# Fitting a nanobody to holo-[acyl-carrier-protein] synthase

A surface that mixes exposed strand backbone, hydrophobic side chains and charges of both signs poses a chemical problem: a binder must cover the oily groups while compensating any polar group it strips of water. Our example is holo-[acyl-carrier-protein] synthase from an Aerophobetes bacterium, and the binder is a 125-residue nanobody. Every structure and binding effect described here is computed, not measured.

Target sequence: MMVKGVGIDIVEIDRVRNALQKWGDIFENKILTGEEISSKEKSSKGRVTFLAGRFAAKEAIFKSLGISIPYWQKLSILAGERGEPVVKFRKEILKESKVKNVKRILVSISHSKKYAVAQALVLG

Starting nanobody: QVQLQESGGGLVQAGGSLRLSCAASGGTIDDYSIGWFRQAPGKEREFVAASNWGNGKTYYADSVRGRFTISRDNAKNTVYLEMNSLKPEDTAVYYCAATEDVISRPSVRRLYDFWGQGTQVTVSS

Co-folded model of the target and the binder:
């Protein structure tokens, strides 16, 4: 398997906090799928940190696929058995992807007090 | 909403072959990514093989690569797992699983939304 795409994104947690304070559930429901919202209750992270991580991860995935329009609701980032982020997505994403023959997508998410960062690797 | 029913399990001697079937109803298998998992007594359910509808790729656990083959028959709305050169270590309940999504890591059980009831495979030495 070869690396076919790479994406990275960094997000200020305060920007996410401010958006949540201003827009509340409207902002969260724009970024997270229903499946992600249902799984959020099992996370040890607070609401702001969870959302910032997922925002950064989705941006990193779109960059790694060369997709310029962020289809937030067509990606879900869930926790695997060890808590690692894993991705599932609607078939429409493959039509929009500039990367062909996608076999796997690996995602890593990290954060500090001020930032959330995510990296995506597309393998094919 | 798709329902899955496995069949084709049974008792077989080491070195033998079996073909498992995963029959789907309430949905067309063309619209799904399909995985096979297995669970041996006292162990966690583990990945065996998958067919990802979105990219047409097949995936195999290292322990079964070269011995097992996943395939689809759209006319019968059925996914098969052909198991050759069976070993006692292959003894387990085998489960079929499905999702409408493209899955990035087919070995991760959490990504599959629908599960069959399982079929027992027993490989004697």
């Amino acid at each position: 398997m070869m690396v076919k795409g790479v994406g990275i994104d960094i997000v200020e947690i305060d920007r996410v906090r401010n958006a949540l304070q201003k827009w509340g559930d409207i902002f969260e429901n724009k970024i997270l799928t229903g499946e992600e919202i249902s799984s959020k209750e099992k996370s040890s992270k607070g609401r702001v940190t969870f959302l910032a991580g997922r925002f950064a991860a989705k941006e990193a995935i779109f960059k790694s696929l060369g997709i310029s329009i962020p289809y937030w609701q067509k990606l879900s980032i869930l926790a695997g058995e060890r808590g690692e982020p894993v991705v599932k997505f609607r078939k429409e994403i493959l039509k929009e992807s500039k990367v062909k023959n996608v076999k796997r997508i690996l995602v890593s998410i990290s954060h500090s007090k001020k930032y959330a960062v995510a990296q995506a690797l597309v393998l094919g | 909403q798709v329902q899955l029913q496995e069949s084709g399990g049974g008792l077989v001697q080491a070195g033998g072959s079996l073909r498992l079937s995963c029959a789907a109803s309430g949905g067309t298998i063309d619209d799904y990514s399909i995985g096979w998992f297995r669970q041996a007594p006292g162990k966690e359910r583990e990945f065996v093989a998958a067919s990802n509808w979105g990219n047409g790729k097949t995936y195999y656990a290292d322990s079964v690569r070269g011995r097992f083959t996943i395939s689809r028959d759209n006319a019968k709305n059925t996914v098969y797992l052909e198991m050759n050169s069976l070993k006692p270590e292959d003894t387990a309940v085998y489960y079929c699983a499905a999702t409408e999504d493209v899955i990035s890591r087919p070995s991760v059980r959490r990504l599959y939304d629908f599960w069959g009831q399982g079929t027992q495979v027993t490989v004697s030495s």

Numbering runs sequentially along each chain and follows no antibody scheme. At the start, the binder's CDR3 loop hydrogen-bonds to the backbone of the target strand containing Val87 and Phe89, while CDR2 lies beside it. Each candidate mutates the binder and is compared with the parent sequence, the best design up to that point.

## The CDR2 flank

We begin with Asn52Arg, at a CDR2 position that makes no steady contact with the target. This variant is predicted to bind better, and it becomes the parent sequence.

Arg52 hydrogen-bonds to the backbone of target Lys103, while the binder's Asn55 and Tyr59 lose their bonds to the target backbone and its Trp53 gains contact with target Leu94. Arginine's long reach and hydrogen-bond donors probably suit the exposed carbonyls here.

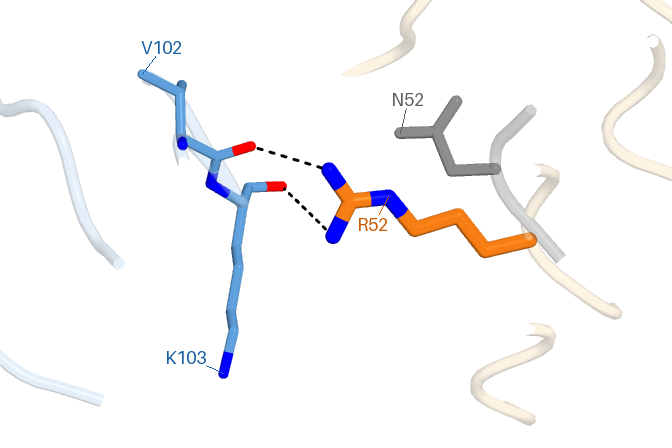
Asn52Arg near target Val102 and Lys103, with the old side chain in gray, the new one in orange and target residues in blue. Each close-up shows one of several predicted models, with close polar atoms joined by dashes; the discussion ignores those that don't recur across predictions.

## CDR3 along the strands

Asp101Thr/Arg105Tyr replaces two charged residues. Binder Asp101 forms salt bridges with target Lys88 and Arg90 and rests against Phe89; binder Arg105 pairs with target Glu84 and touches Val86. In the presence of these mutations, predicted binding is greatly diminished.

No reliable bound structure emerges. Losing the ion pairs is a plausible cause, but we cannot assign blame to either mutation alone.

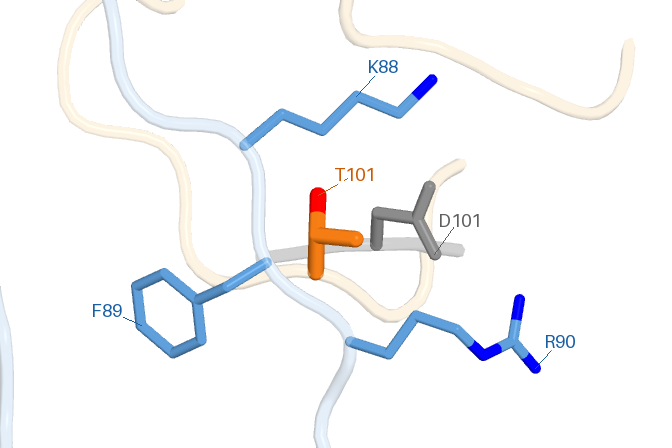
Asp101Thr beside target Lys88, Phe89 and Arg90.

Next comes Ser104Asp/Leu111Phe. Binder Ser104 hydrogen-bonds to target Val87 through both backbone and side chain, and binder Leu111 lies against target Leu78, Val86 and Lys88. Note that this pair is expected to weaken the complex severely.

The binder's placement becomes uncertain. A carboxylate may be unwelcome against the strand, or the ring may fit poorly in leucine's space.

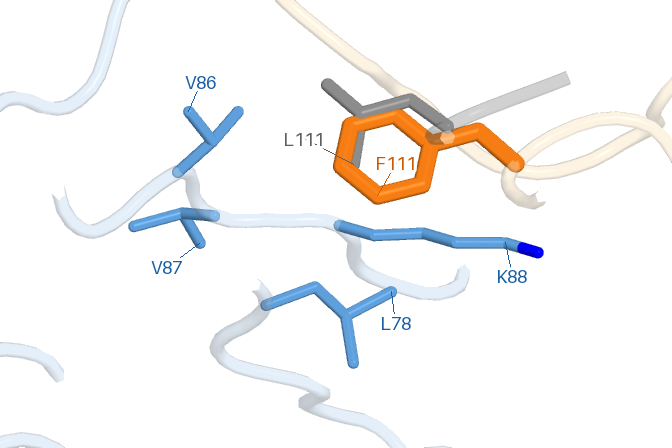
Leu111Phe among target Leu78, Val86, Val87 and Lys88.

Asp113Glu lengthens a binder side chain that forms a salt bridge with target Lys88 and sits near the like charge of target Glu35. In short, binding is likely much worse.

The model finds no convincing arrangement, although the charge is conserved. Perhaps the extra methylene misplaces the carboxylate between its attractive and repulsive neighbors.

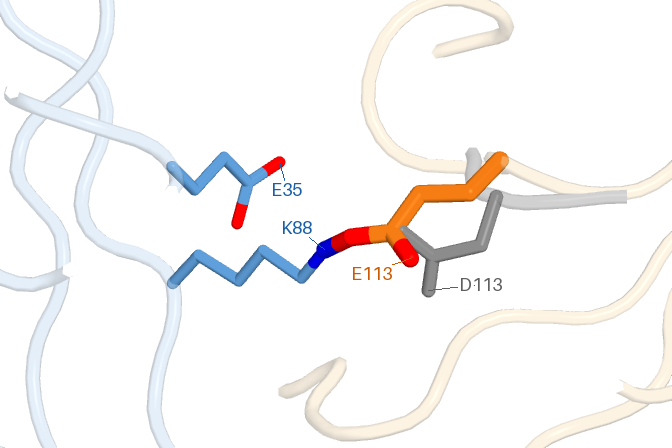
Asp113Glu with target Glu35 and Lys88.

Arg105Asp reverses the charge of the binder residue that contacts target Glu84 and Val86. With this mutation included, the binder is predicted to outbind the parent sequence, which it now replaces.

Asp105 forms a salt bridge with target Arg104, and binder Ser104 gains a backbone hydrogen bond with target Ile105, although binder Arg52 loses its bond. Position 105 can reach charges of either sign, and pairing with the arginine seems to seat the loop better.

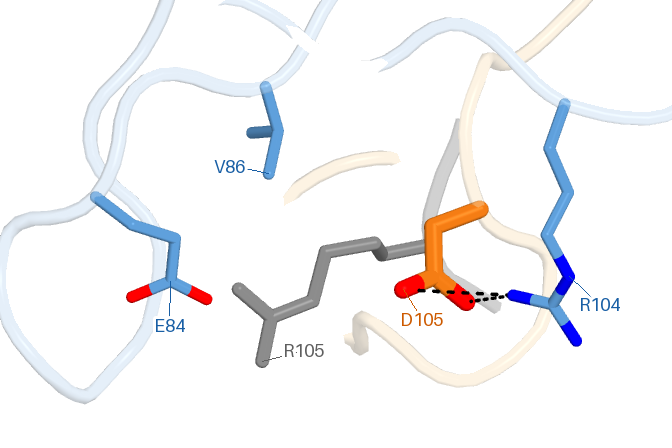
Arg105Asp near target Glu84, Val86 and Arg104.

Asp113Ala removes the binder carboxylate that lies between target Lys88 and Glu35. The resulting complex is likely far looser than the parent's.

Ala113 has no lasting contact with the target, and binder Leu111 loses its backbone hydrogen bond to Lys88. The salt bridge apparently outweighs any repulsion from Glu35. Together with the glutamate result, this suggests that both charge and length matter.

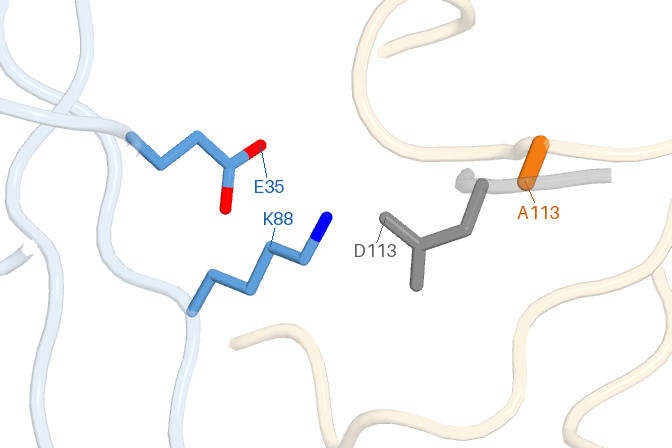
Ala113 in place of Asp113, alongside target Glu35 and Lys88.

Ser104Val changes a binder residue that now hydrogen-bonds with target Val87 and Ile105 and nestles against both. This variant is predicted to bind about as well as the parent, so serine stays.

Val104 gives up those bonds, but touches target Phe89, Lys103, Arg104 and Ile105 and makes a backbone hydrogen bond to Arg104. New packing probably offsets the lost polar contacts, so a hydroxyl does not appear essential.

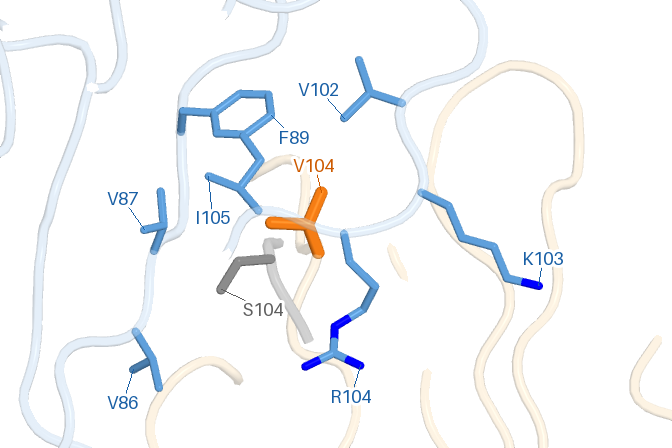
Ser104Val amid target Val86, Val87, Phe89 and residues Val102 to Ile105.

## Around target Phe89 and Leu94

Trp53Glu/Val102Asp places acids at two hydrophobic positions. Binder Trp53 and Val102 both lean on target Lys91 and Leu94, and the valine also contacts target Phe89, bonding to it backbone to backbone. With both mutations present, modelled binding is sharply reduced.

No dependable complex is obtained. Despite the nearby lysine, burying carboxylates against this oily patch is probably costly, though their separate effects are unknown.

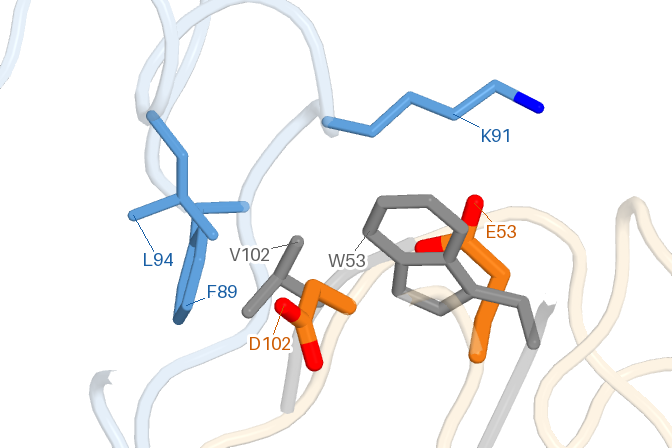
Trp53Glu and Val102Asp facing target Phe89, Lys91 and Leu94.

Now consider Tyr59Phe/Val102Phe. Binder Tyr59 only grazes target Lys103 and Arg104, while binder Val102 sits against target Phe89, Lys91 and Leu94. The pair is expected to strengthen the complex, and both mutations enter the parent sequence.

Phe59 settles against Lys103. Phe102 keeps the backbone bond and the contacts with Phe89 and Leu94, and trades Lys91 for target Val102 and Ile105. Binder Arg52 regains its bond to Lys103, while binder Asp101 loses its salt bridge with Lys88. Fuller hydrophobic packing is a reasonable explanation, but this candidate cannot divide the credit.

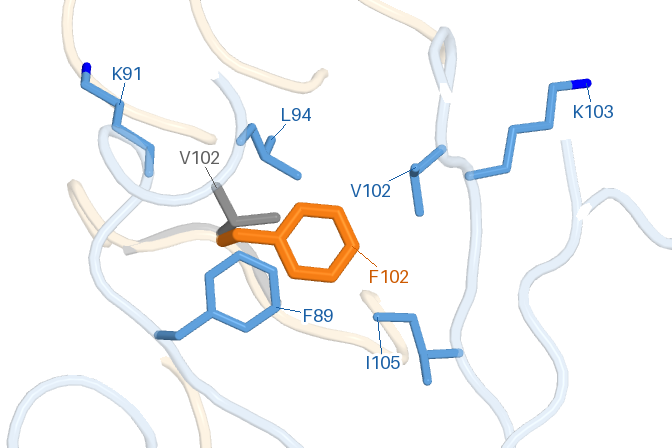
Val102Phe with target Phe89, Lys91, Leu94, Val102, Lys103 and Ile105.

Asp105Arg restores the binder's original residue where aspartate pairs with target Arg104. The short version is that binding is likely worse.

Arg105 recovers the salt bridge with target Glu84 but sits close to the positive Arg104, and the backbone bond between binder Ser104 and target Ile105 disappears. The preference for aspartate thus holds in two backgrounds, perhaps because it supports that backbone pairing.

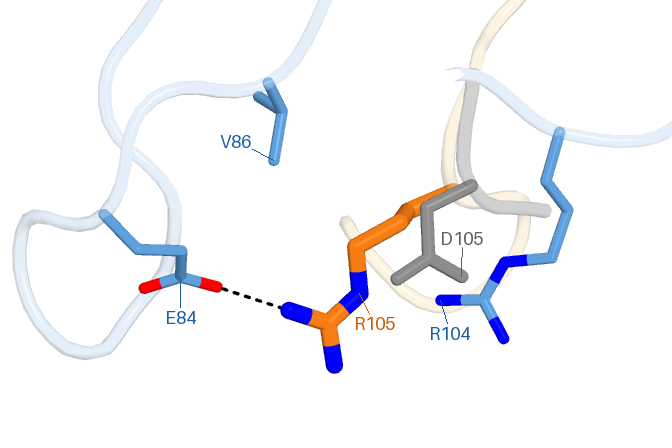
Asp105Arg with target Glu84, Val86 and Arg104.

Phe102Tyr/Ser104Glu adds polar groups at two binder positions: Phe102 in the hydrophobic patch, and Ser104 between target Val87 and Ile105. Carrying both, the binder is predicted to fall far short of the parent.

Its position on the target cannot be established with confidence. Both candidates with an acid at 104 fare badly, suggesting that charge is poorly tolerated there, but each carries a second mutation.

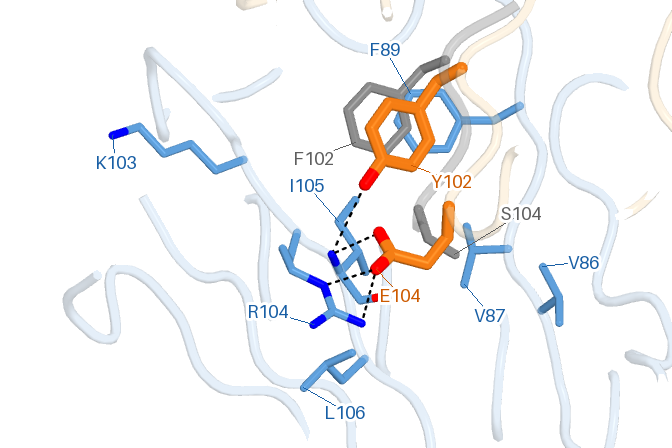
Phe102Tyr and Ser104Glu near target Val86, Val87, Phe89 and residues Lys103 to Leu106.

Phe102Pro alters the binder residue that pairs with the backbone of target Phe89 and covers its side chain, along with Leu94, Val102 and Ile105. The proline complex is likely much looser than the parent's.

There is no trustworthy structure to inspect. Proline lacks a backbone NH, restricts the loop and offers less surface, any of which could disrupt this contact.

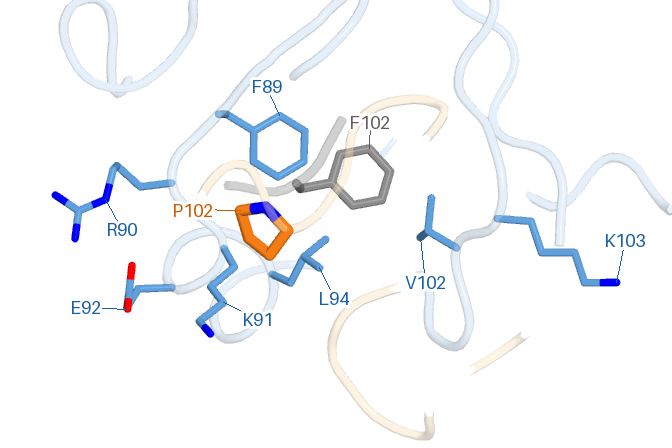
Phe102Pro laid onto the parent's pose, with target Phe89 to Glu92, Leu94, Val102 and Lys103.

Phe102Tyr alone adds just a hydroxyl to the ring in that patch. This variant is predicted to bind worse than the parent.

Tyr102 hydrogen-bonds to the backbone of target Lys103 but loses contact with Leu94. The binder's Ser104 also loses its bond to target Ile105, and its Asp105 the salt bridge with target Arg104. Satisfying the hydroxyl may shift the loop at its neighbors' expense. The drop is smaller than with Ser104Glu included, which implicates the glutamate as well.

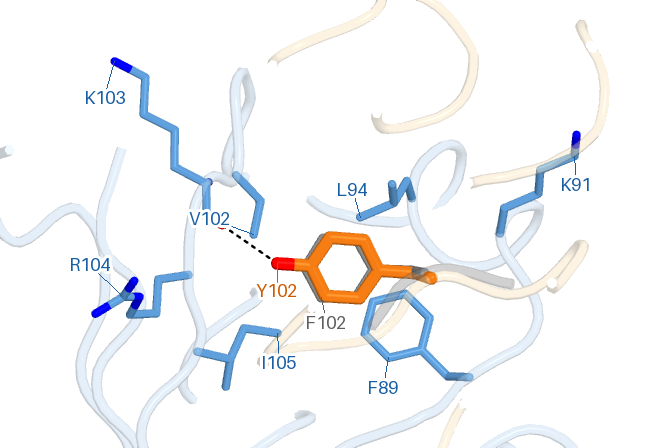
Phe102Tyr among target Phe89, Lys91, Leu94 and residues Val102 to Ile105.

## CDR2 and CDR3 side by side

Arg52Leu replaces the binder side chain that now hydrogen-bonds to the backbone of target Val102 and Lys103. With leucine present, computed binding appears diminished.

Leu52 finds no stable contact, and binder Ser104 again loses its bond to target Ile105. Asparagine is polar but short, and leucine is shorter than arginine and nonpolar, so the position seems to need both reach and hydrogen-bond donors.

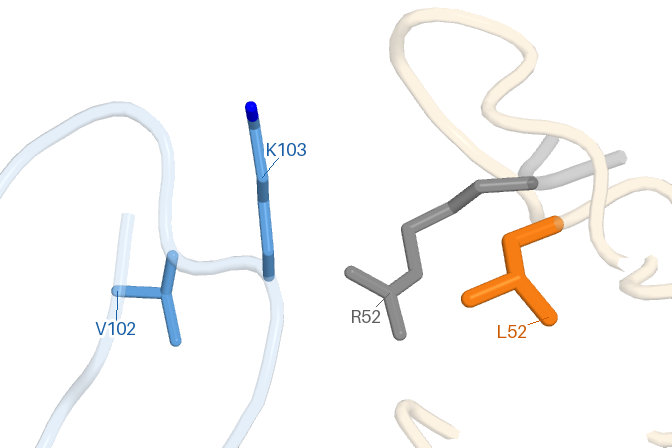
Arg52Leu beside target Val102 and Lys103.

Phe102Val withdraws the binder's ring from target Phe89, Leu94, Val102 and Ile105 while keeping binder Phe59. This reversion is expected to weaken the complex.

The valine retains the backbone bond and returns to target Phe89, Lys91 and Leu94, but does not reach target Val102 or Ile105. Binder Asp101 regains its salt bridge with target Lys88, evidently without making up the difference. This isolates a benefit from Phe102, probably through filling the patch; the contribution of Phe59 remains uncertain.

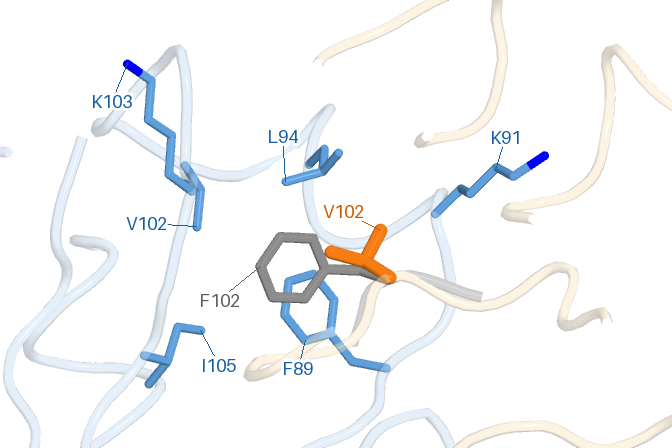
Phe102Val against target Phe89, Lys91, Leu94, Val102, Lys103 and Ile105.

Lys57Arg/Arg109Lys exchanges basic residues. Binder Lys57 rests on target Asn101 and Lys103, and binder Arg109 forms a salt bridge with target Glu81. In brief, binding is likely unchanged, and the parent is retained.

Arg57 still touches Lys103, though near its like charge, and Lys109 keeps the salt bridge. These loop contacts seem to accept either base, unless opposing effects cancel.

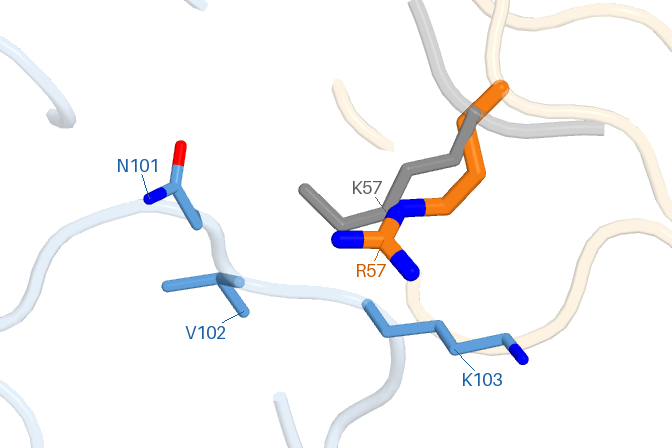
Lys57Arg near target Asn101, Val102 and Lys103.

## The interface as a whole

The best design carries Asn52Arg/Tyr59Phe/Val102Phe/Arg105Asp. It is predicted to bind far better than the starting nanobody, with a confidently modelled interface.

Final sequence: QVQLQESGGGLVQAGGSLRLSCAASGGTIDDYSIGWFRQAPGKEREFVAASRWGNGKTFYADSVRGRFTISRDNAKNTVYLEMNSLKPEDTAVYYCAATEDFISDPSVRRLYDFWGQGTQVTVSS

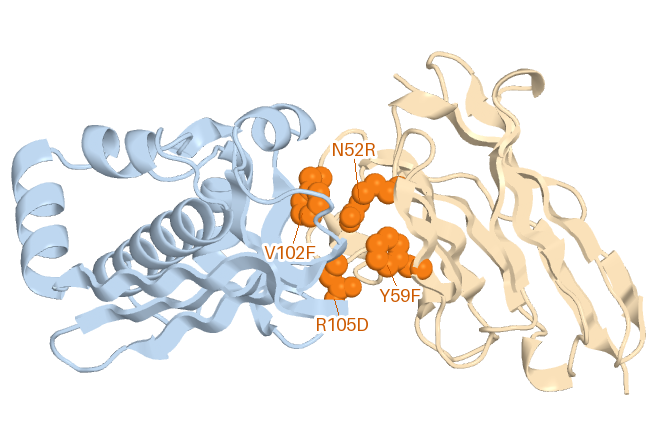
The final complex, with the target in pale blue, the binder in pale orange and side chains that differ from the start as orange spheres.

The predictions favor a CDR3 that pairs with the target backbone at Val87, Phe89 and Ile105. Binder position 102 does best with phenylalanine, which covers the hydrophobic patch, and position 104 accepts a small neutral residue, serine or valine. Binder Trp53 and Leu111 supply further packing, though neither is tested alone.

Around this core, the models favor binder Asp105 facing target Arg104, Asp113 facing Lys88, and Arg52 reaching the backbone at Val102 and Lys103. Binder Asp101 and a base at 109 maintain salt bridges with target Arg90 and Glu81, respectively.

They disfavor proline, tyrosine or valine at binder position 102, arginine at 105, a shorter side chain at 52, and lengthening or removing the acid at 113. On the weaker evidence of paired mutations, acids at 53, 102 and 104 are also best avoided.